# An antibody against a biotin-requiring enzyme from Peptococcus

A glutamate projects from a loop of this target, a biotin-requiring enzyme from Peptococcus or possibly one domain of it. Beside it, short strands offer exposed backbone, leucines, a histidine and arginines to an antibody Fv. All structures and changes in binding described here are predictions from a model, not laboratory measurements.

Target: MTTLQMPQLSDDMTEALLCAWLVDEGAHFSAGEALYEVETDKVVAQIEADHAGTLLRQLAEAGEPVPCGADVAEVRYDDR

Starting Fv: VH: DVQLQESGPSLVKPSQTLSLTCSVTGDSISSQTWSWIRKFPGNRLEYMGFVFYDGDTYYNPSLKSRISITRDTSKNQYYLDLNSVTTEDTATYYCANFPLKYWGQGTLVTVSA VL: DIVLTQSPATLSVTPGNSVSLSCRASQSISRQLHWYQQKSHESPRLLIKYAKRLESGIPSRFSGSGSGTDFTLSINSVETEDFGMYFCQQKYSLPFTFGGGTKLEIK

Computed backbone of the complex, before any changes:
Amino acid sequence: MTTLQMPQLSDDMTEALLCAWLVDEGAHFSAGEALYEVETDKVVAQIEADHAGTLLRQLAEAGEPVPCGADVAEVRYDDR
Amino acid sequence: DVQLQESGPSLVKPSQTLSLTCSVTGDSISSQTWSWIRKFPGNRLEYMGFVFYDGDTYYNPSLKSRISITRDTSKNQYYLDLNSVTTEDTATYYCANFPLKYWGQGTLVTVSA
Amino acid sequence: DIVLTQSPATLSVTPGNSVSLSCRASQSISRQLHWYQQKSHESPRLLIKYAKRLESGIPSRFSGSGSGTDFTLSINSVETEDFGMYFCQQKYSLPFTFGGGTKLEIK
Repeated sequence: MTTLQMPQLSDDMTEALLCAWLVDEGAHFSAGEALYEVETDKVVAQIEADHAGTLLRQLAEAGEPVPCGADVAEVRYDDR
Repeated sequence: DVQLQESGPSLVKPSQTLSLTCSVTGDSISSQTWSWIRKFPGNRLEYMGFVFYDGDTYYNPSLKSRISITRDTSKNQYYLDLNSVTTEDTATYYCANFPLKYWGQGTLVTVSA
Repeated sequence: DIVLTQSPATLSVTPGNSVSLSCRASQSISRQLHWYQQKSHESPRLLIKYAKRLESGIPSRFSGSGSGTDFTLSINSVETEDFGMYFCQQKYSLPFTFGGGTKLEIK
């Protein structure tokens, strides 16, 4: 089980808006698959999976501002 | 439009194995994680376990030595086996996806001599 | 195991009135609390996930609140189709557990 945190997408970023979840809880995803979409004052970005796995929990809500480093998801990566 | 349907016997004798099938339509079972839940008389719900897209499982420790969840991806089905049943296993059994958004209609299984 | 205690066990209400259903956890579960409705001869229906997130297709008269150990499901202006059983469920730690339920019935 691995907890994923909101990444810092730029040097001055302190938080991002979680715009949408692109993968449902319990769903399998491939490496490189977009898991969720975020927005800052500078960018809209999709946050991609580093490895194939299963999304277990959506710890942040769509429409919610989320600080950098805060927990966003719990996943189970394949090849554990 | 994901749909789940339980099937199997409605009556099982004590000490036997309870075996149920969940048939899934509208989604591939290889894209998701799937659960079994049961509801006892008196409205008590128990989460029994789940199976990941790759066949790995989690079982409630209260059932660990007796429960098995398996799947057949070619039939788009997953299964519950519960060994050594007693009358205390009488319940309505549900299959559901992992988030518990899509549920089967439920099947009552009575364990009686 | 995390125990969820729902109260009251039964709630009698005249349609048009509002009600609140309580779920209390035996330890902090953050916002990992979900609500289900089950009417007679039907499967459970997901209403609210993560304490406050209204599921798509659920009427806006349903709402949830709470974090930690104390959670509330609120129904504004109860309608006749709302009568039935209501269960809370935690997904904070395995095994996932359900509350004992609250029966909402017509007064």

Heavy- and light-chain residues carry the prefixes H: and L:, target residues carry none, and numbering runs sequentially along each chain. Each variant is built on and compared with the incumbent, the best design so far, initially the starting Fv.

## The Glu25 loop and its neighboring strands

The opening variant is H:Phe98Ile/L:Tyr50Leu. H:Phe98 lies against Glu25, Gly26 and Leu56, while L:Tyr50 touches Glu25 and Gln58 and hydrogen-bonds to Glu25 and the Gln58 backbone. Computed binding goes down sharply. No reliable placement emerges for the Fv. Branched aliphatic side chains probably replace flat rings poorly here, and leucine lacks the hydroxyl, but the blame cannot be divided.

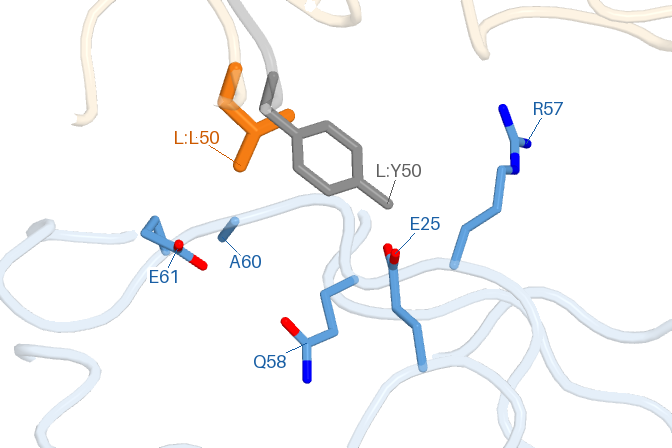
L:Tyr50Leu near Glu25, Gln58 and Glu61, with the old side chain gray, the new one orange and target residues blue. In every panel, a dashed line is a polar contact in that particular model; a bond that most other predictions lack is treated as absent in the text.

In H:Ser31Lys/L:Tyr92Leu, both original residues bond through their backbones, H:Ser31 to the His28 backbone and L:Tyr92 to Arg57. Computed binding holds about level, and the incumbent stays. The lysine keeps the His28 bond, as expected of a main-chain contact, whereas the leucine only grazes Arg57. Nearby, H:Gln32 trades its hydrogen bonds and Gly26 contact for packing against Ala27.

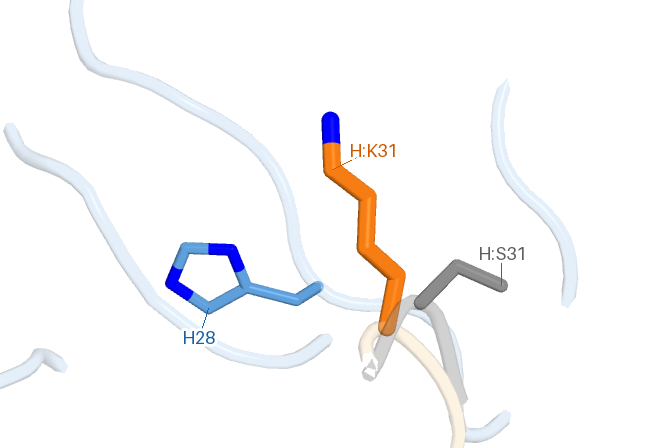
H:Ser31Lys beside His28.

H:Gln32Asn/L:Gln32Phe replaces a glutamine in each chain. H:Gln32 touches Gly26 and bonds to the backbones of Glu25 and Ala27, and L:Gln32 rests against Arg57. Computed binding goes up, making this the incumbent. The shorter asparagine bonds to and nestles against Ala27, and the phenylalanine covers both Arg57 and Leu59. L:Arg31 exchanges a Glu64 salt bridge for a bond to the Leu59 backbone. Burying the leucine is a plausible gain, though neither edit is tested alone.

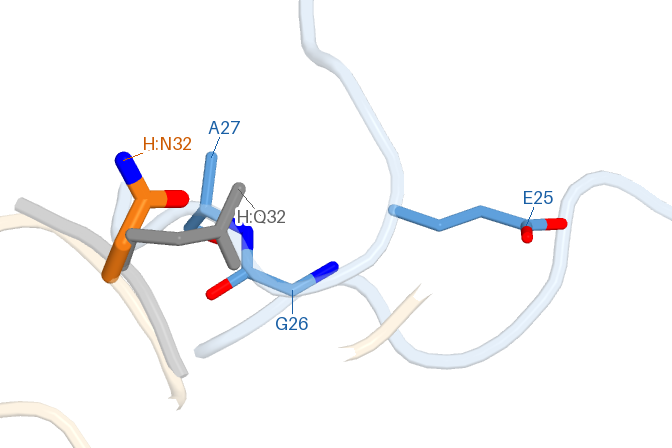
H:Gln32Asn with Glu25, Gly26 and Ala27.

L:Tyr50Phe/L:Tyr92Phe removes the hydroxyl from each tyrosine, the first bonded to Glu25 and the Gln58 backbone, the second holding Arg57 through its own backbone. The result is a drop in computed binding. L:Phe92 keeps its bond, but L:Phe50 loses its polar partners and touches Glu61 instead. L:Arg31 picks up salt bridges to Glu61 and Glu64 as L:Arg53 lets go of Glu61. Suspicion falls on position 50.

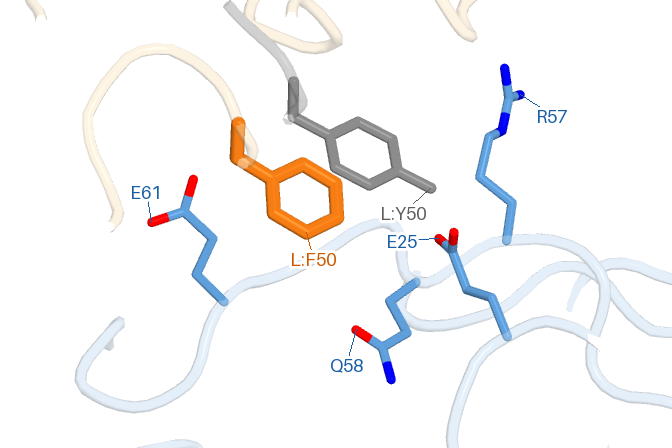
L:Tyr50Phe among Glu25, Arg57, Gln58 and Glu61.

L:Tyr50Phe alone isolates the tyrosine that bonds to Glu25 and Gln58. Computed binding goes down. The ring again settles against Glu61, and salt bridges from L:Lys91 to Glu25 and from L:Arg31 to Glu64 do not compensate. The hydroxyl evidently matters, probably because a partly covered carboxylate needs a hydrogen-bond donor.

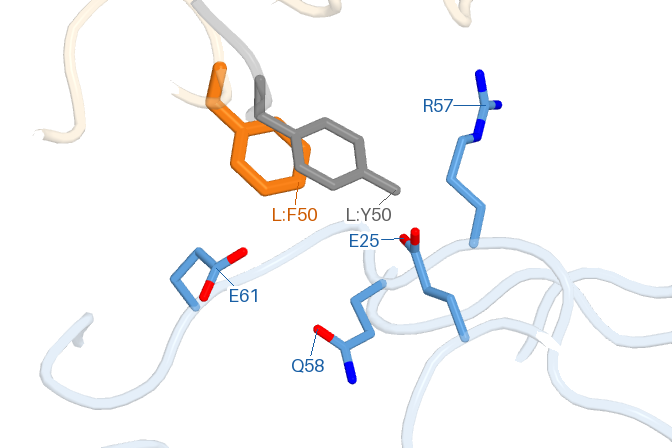
The single edit L:Tyr50Phe with Glu25, Arg57, Gln58 and Glu61.

## CDR-H2 and the Arg76 patch

H:Tyr53Arg changes a ring that both touches and hydrogen-bonds to His28 and Asp78. Computed binding goes down steeply. The arginine keeps His28 but makes no contact with Asp78, despite the opposite charge, and H:Asn32 comes away from Ala27. A rigid ring seems to span this gap better than a flexible cation, which Arg76 may also repel.

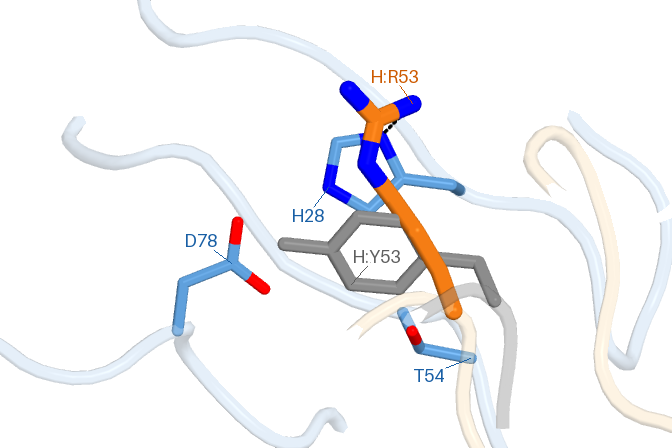
H:Tyr53Arg with His28, Thr54 and Asp78.

H:Phe52Ile/H:Asp54Ser alters both a ring lying against Thr54 and Arg76 and a carboxylate paired with Arg76. A large fall in computed binding follows, and the model cannot place the Fv with confidence. Removing packing and charge pairing from the same arginine may be too much at once.

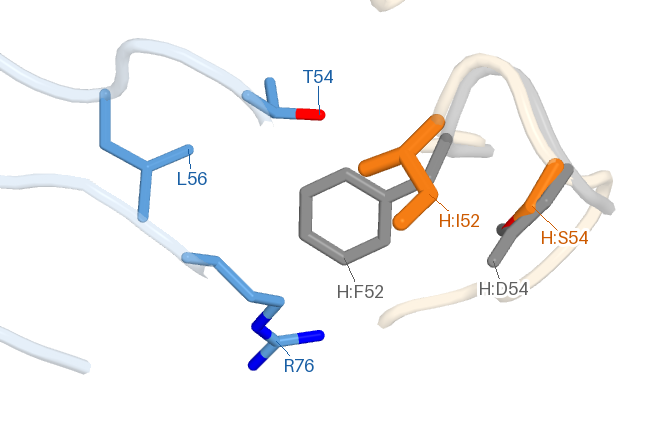
H:Phe52Ile/H:Asp54Ser facing Thr54, Leu56 and Arg76.

H:Phe52Asn/H:Tyr53Ile exchanges the adjacent rings that together cover Thr54, Arg76, His28 and Asp78. Here computed binding goes far down, with no dependable pose to inspect. The smaller side chains presumably cannot cover the same surface, and isoleucine has no polar group for Asp78.

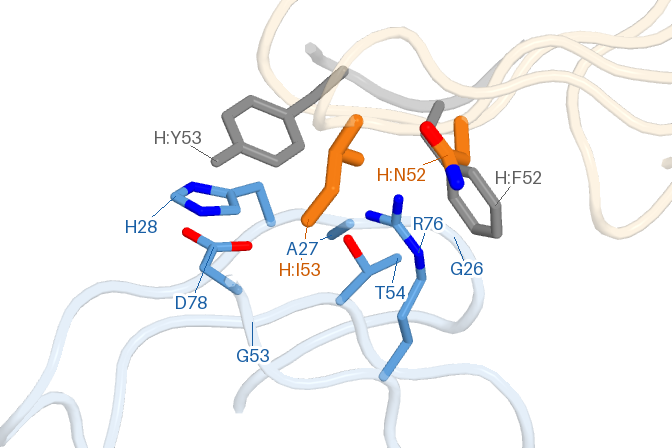
H:Phe52Asn/H:Tyr53Ile laid onto the earlier design's pose, near His28, Thr54, Arg76 and Asp78.

H:Asp54Trp puts a bulky indole in place of an aspartate that forms a salt bridge with Arg76. This sends computed binding sharply down and leaves the docking uncertain. Lost charge pairing, crowding or a distorted loop could each be responsible.

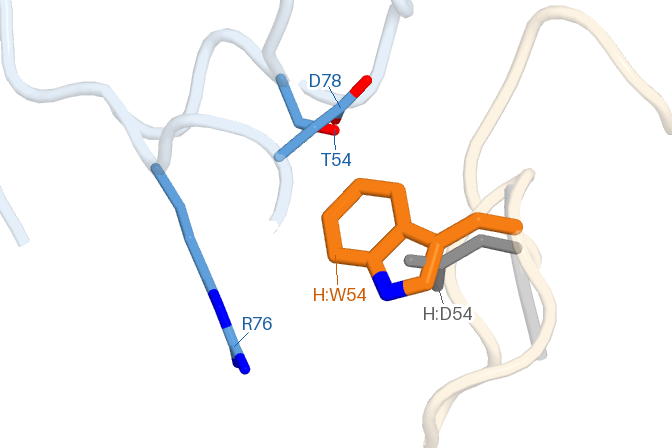
H:Asp54Trp near Thr54, Arg76 and Asp78.

## The rim at His28 and Glu61

H:Ser31Arg/L:Ser93Asp introduces charges at the periphery, where H:Ser31 shares a backbone bond with His28 and L:Ser93 only brushes Arg57. Computed binding goes up, and both edits pass into the new incumbent. The contacts stay as they were and do not explain the gain. Longer-range attraction is possible, of the arginine to an acidic target or of the aspartate to Arg57.

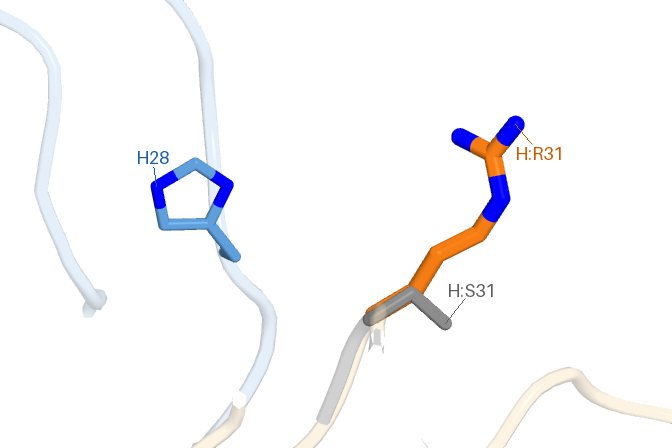
H:Ser31Arg beside His28.

H:Asn32Ile/L:Arg53Lys edits opposite sides of the site. H:Asn32 sits against Ala27, while L:Arg53 lies along Glu61, forms a salt bridge with it and bonds to the Gln58 backbone. Computed binding goes down by a wide margin. The isoleucine still meets Ala27, but the lysine scarcely reaches Glu61 or Ala62, and L:Tyr50 loses its packing against Glu25. The lysine is the likelier cause, since it keeps the charge but lacks the broad guanidinium that can serve several partners.

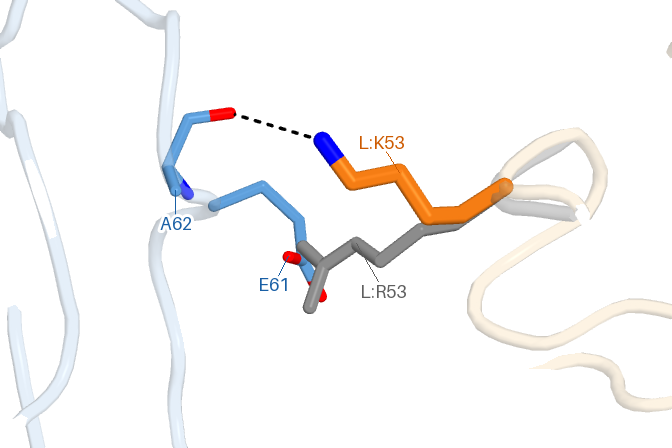
L:Arg53Lys near Glu61 and Ala62, with the old binder laid onto the new pose.

## The surface over Thr54

H:Phe52Leu/H:Tyr53Ala trims the ring over Thr54 and Arg76 and the ring bridging His28 and Asp78. The variant goes down in computed binding. The leucine retains only Arg76, and the alanine touches His28 without bonding. H:Asp54 now sits close to the like-charged Asp78, so repulsion may add to the lost coverage.

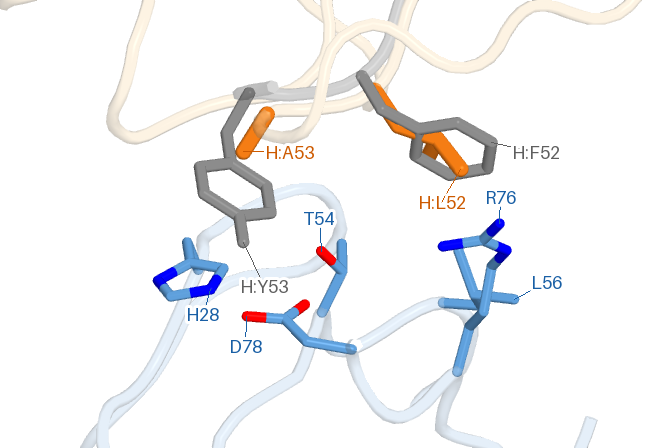
H:Phe52Leu/H:Tyr53Ala with His28, Thr54, Leu56, Arg76 and Asp78.

H:Arg31Ser/H:Phe52Leu restores serine at the backbone contact with His28 and puts leucine where the ring meets Thr54 and Arg76. Computed binding goes down heavily. The His28 bond survives, but the leucine hardly reaches Arg76. This loss exceeds the previous one even though H:Tyr53 remains, which suggests, without proving, that H:Arg31 contributes.

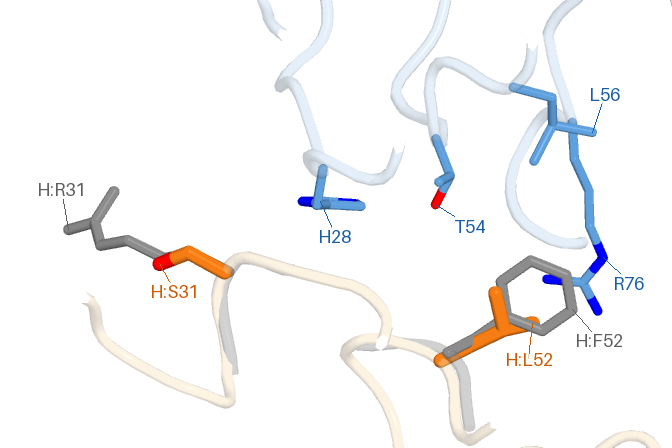
H:Arg31Ser/H:Phe52Leu with His28, Thr54, Leu56 and Arg76.

H:Phe52Thr changes only the ring resting on Thr54 and Arg76. The fall in computed binding is large. Threonine finds no lasting contact, H:Tyr53 no longer lies against Asp78, and H:Asp56 loses its salt bridge to Arg76. In this setting, the phenylalanine appears to steady its neighbors as well as cover the target.

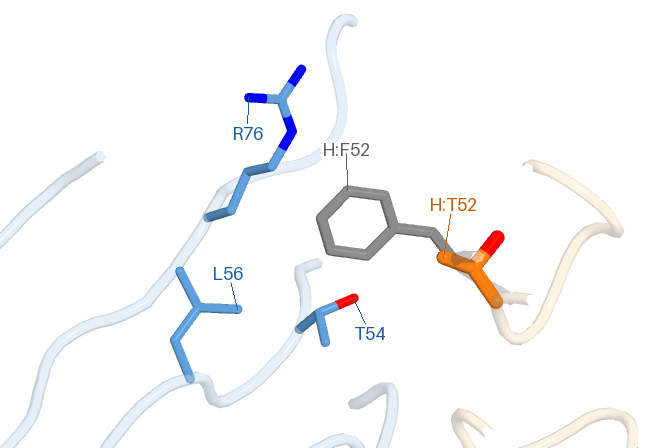
H:Phe52Thr facing Thr54, Leu56 and Arg76.

## Around Arg57 and Leu59

L:Phe32Leu/L:Tyr50Glu replaces the ring covering Arg57 and Leu59 and the tyrosine bonded to Glu25 and Gln58. Down goes computed binding. The leucine reaches Arg57 but not Leu59, and the glutamate puts a negative charge close to Glu25. Both lost burial and repulsion are plausible costs.

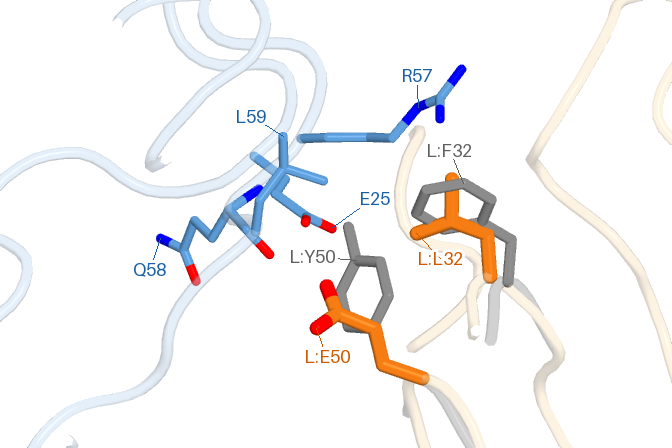
L:Phe32Leu/L:Tyr50Glu with Glu25, Arg57, Gln58 and Leu59.

H:Phe52Gly/L:Arg31Gly deletes the side chains of a residue touching Thr54 and Arg76 and another bonded to the Leu59 backbone. Computed binding is essentially unchanged, so the incumbent stands. Neither glycine holds a steady contact, H:Tyr53 loses its hydrogen bonds and H:Asn32 leaves Ala27, while H:Arg31 gains a salt bridge to Glu33 and a further bond to the His28 backbone. The contacts do not fully explain this tolerance. Glycine may permit a compensating shift that the other replacements at H:52 do not, or the light-chain edit may offset a loss.

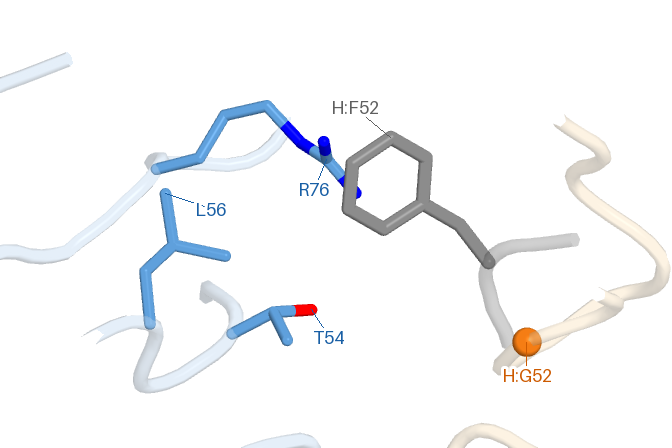
H:Phe52Gly facing Thr54, Leu56 and Arg76.

L:Lys91Arg swaps one cation for another at a residue whose backbone bonds to Arg57. Computed binding goes up, and the variant becomes the incumbent. The arginine makes the same backbone bond, so direct contacts give no explanation. Its guanidinium might support neighboring loops or improve the electrostatics near Glu25.

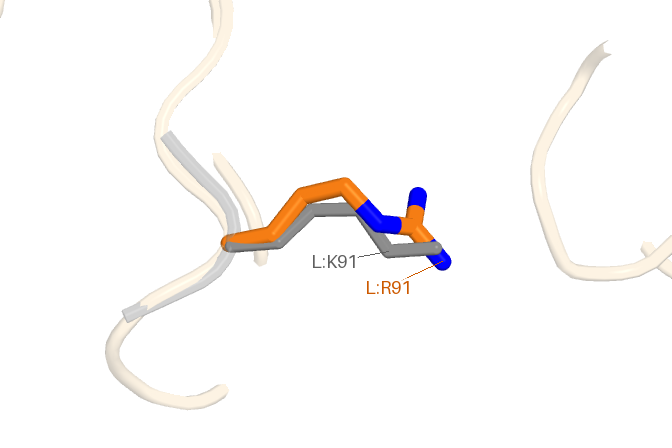
L:Lys91Arg, with no target residue close enough to be drawn.

## The assembled interface

The best design overall carries H:Ser31Arg/H:Gln32Asn and L:Gln32Phe/L:Lys91Arg/L:Ser93Asp. Its computed binding is far above that of the starting Fv, and its interface is predicted with confidence.

Final Fv: VH: DVQLQESGPSLVKPSQTLSLTCSVTGDSISRNTWSWIRKFPGNRLEYMGFVFYDGDTYYNPSLKSRISITRDTSKNQYYLDLNSVTTEDTATYYCANFPLKYWGQGTLVTVSA VL: DIVLTQSPATLSVTPGNSVSLSCRASQSISRFLHWYQQKSHESPRLLIKYAKRLESGIPSRFSGSGSGTDFTLSINSVETEDFGMYFCQQRYDLPFTFGGGTKLEIK

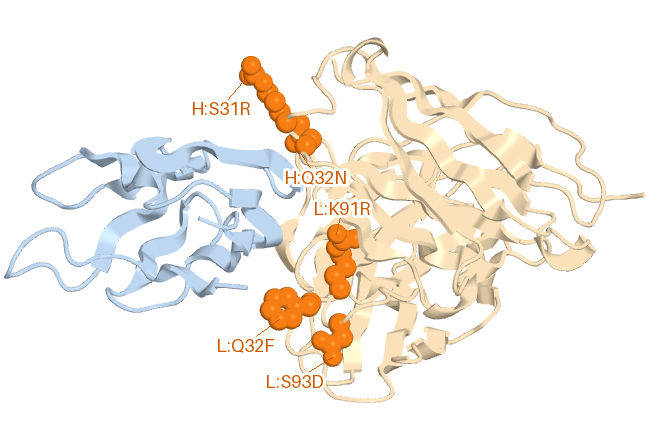
The whole final complex, with the target pale blue, the binder pale orange and side chains that differ from the start as orange spheres.

Around Glu25, the predictions favor a hydroxyl-bearing ring at L:50, supported in the final model by a salt bridge from L:Lys49 and packing from H:Pro99 and H:Phe98. At Glu61 they favor L:Arg53, which also bonds to the target's backbone. Across the site, they favor tyrosine at H:53 between His28 and Asp78, phenylalanine at H:52 over Thr54 and Arg76, and aspartates at H:54 and H:56, although only H:Asp56 pairs with Arg76 in the final model.

Backbone bonds from H:31, H:33, L:91 and L:92 hold the edges. Arginine is preferred at L:91, while H:Arg31 with L:Asp93, and H:Asn32 with the leucine-covering L:Phe32, are supported only as pairs.

The predictions argue against removing the L:Tyr50 hydroxyl, placing an acid beside Glu25, putting a bulky ring at H:54, or assuming that lysine can stand in for L:Arg53. They also disfavor replacing the CDR-H2 rings, with glycine at H:52, tried only alongside L:Arg31Gly, the sole tolerated exception.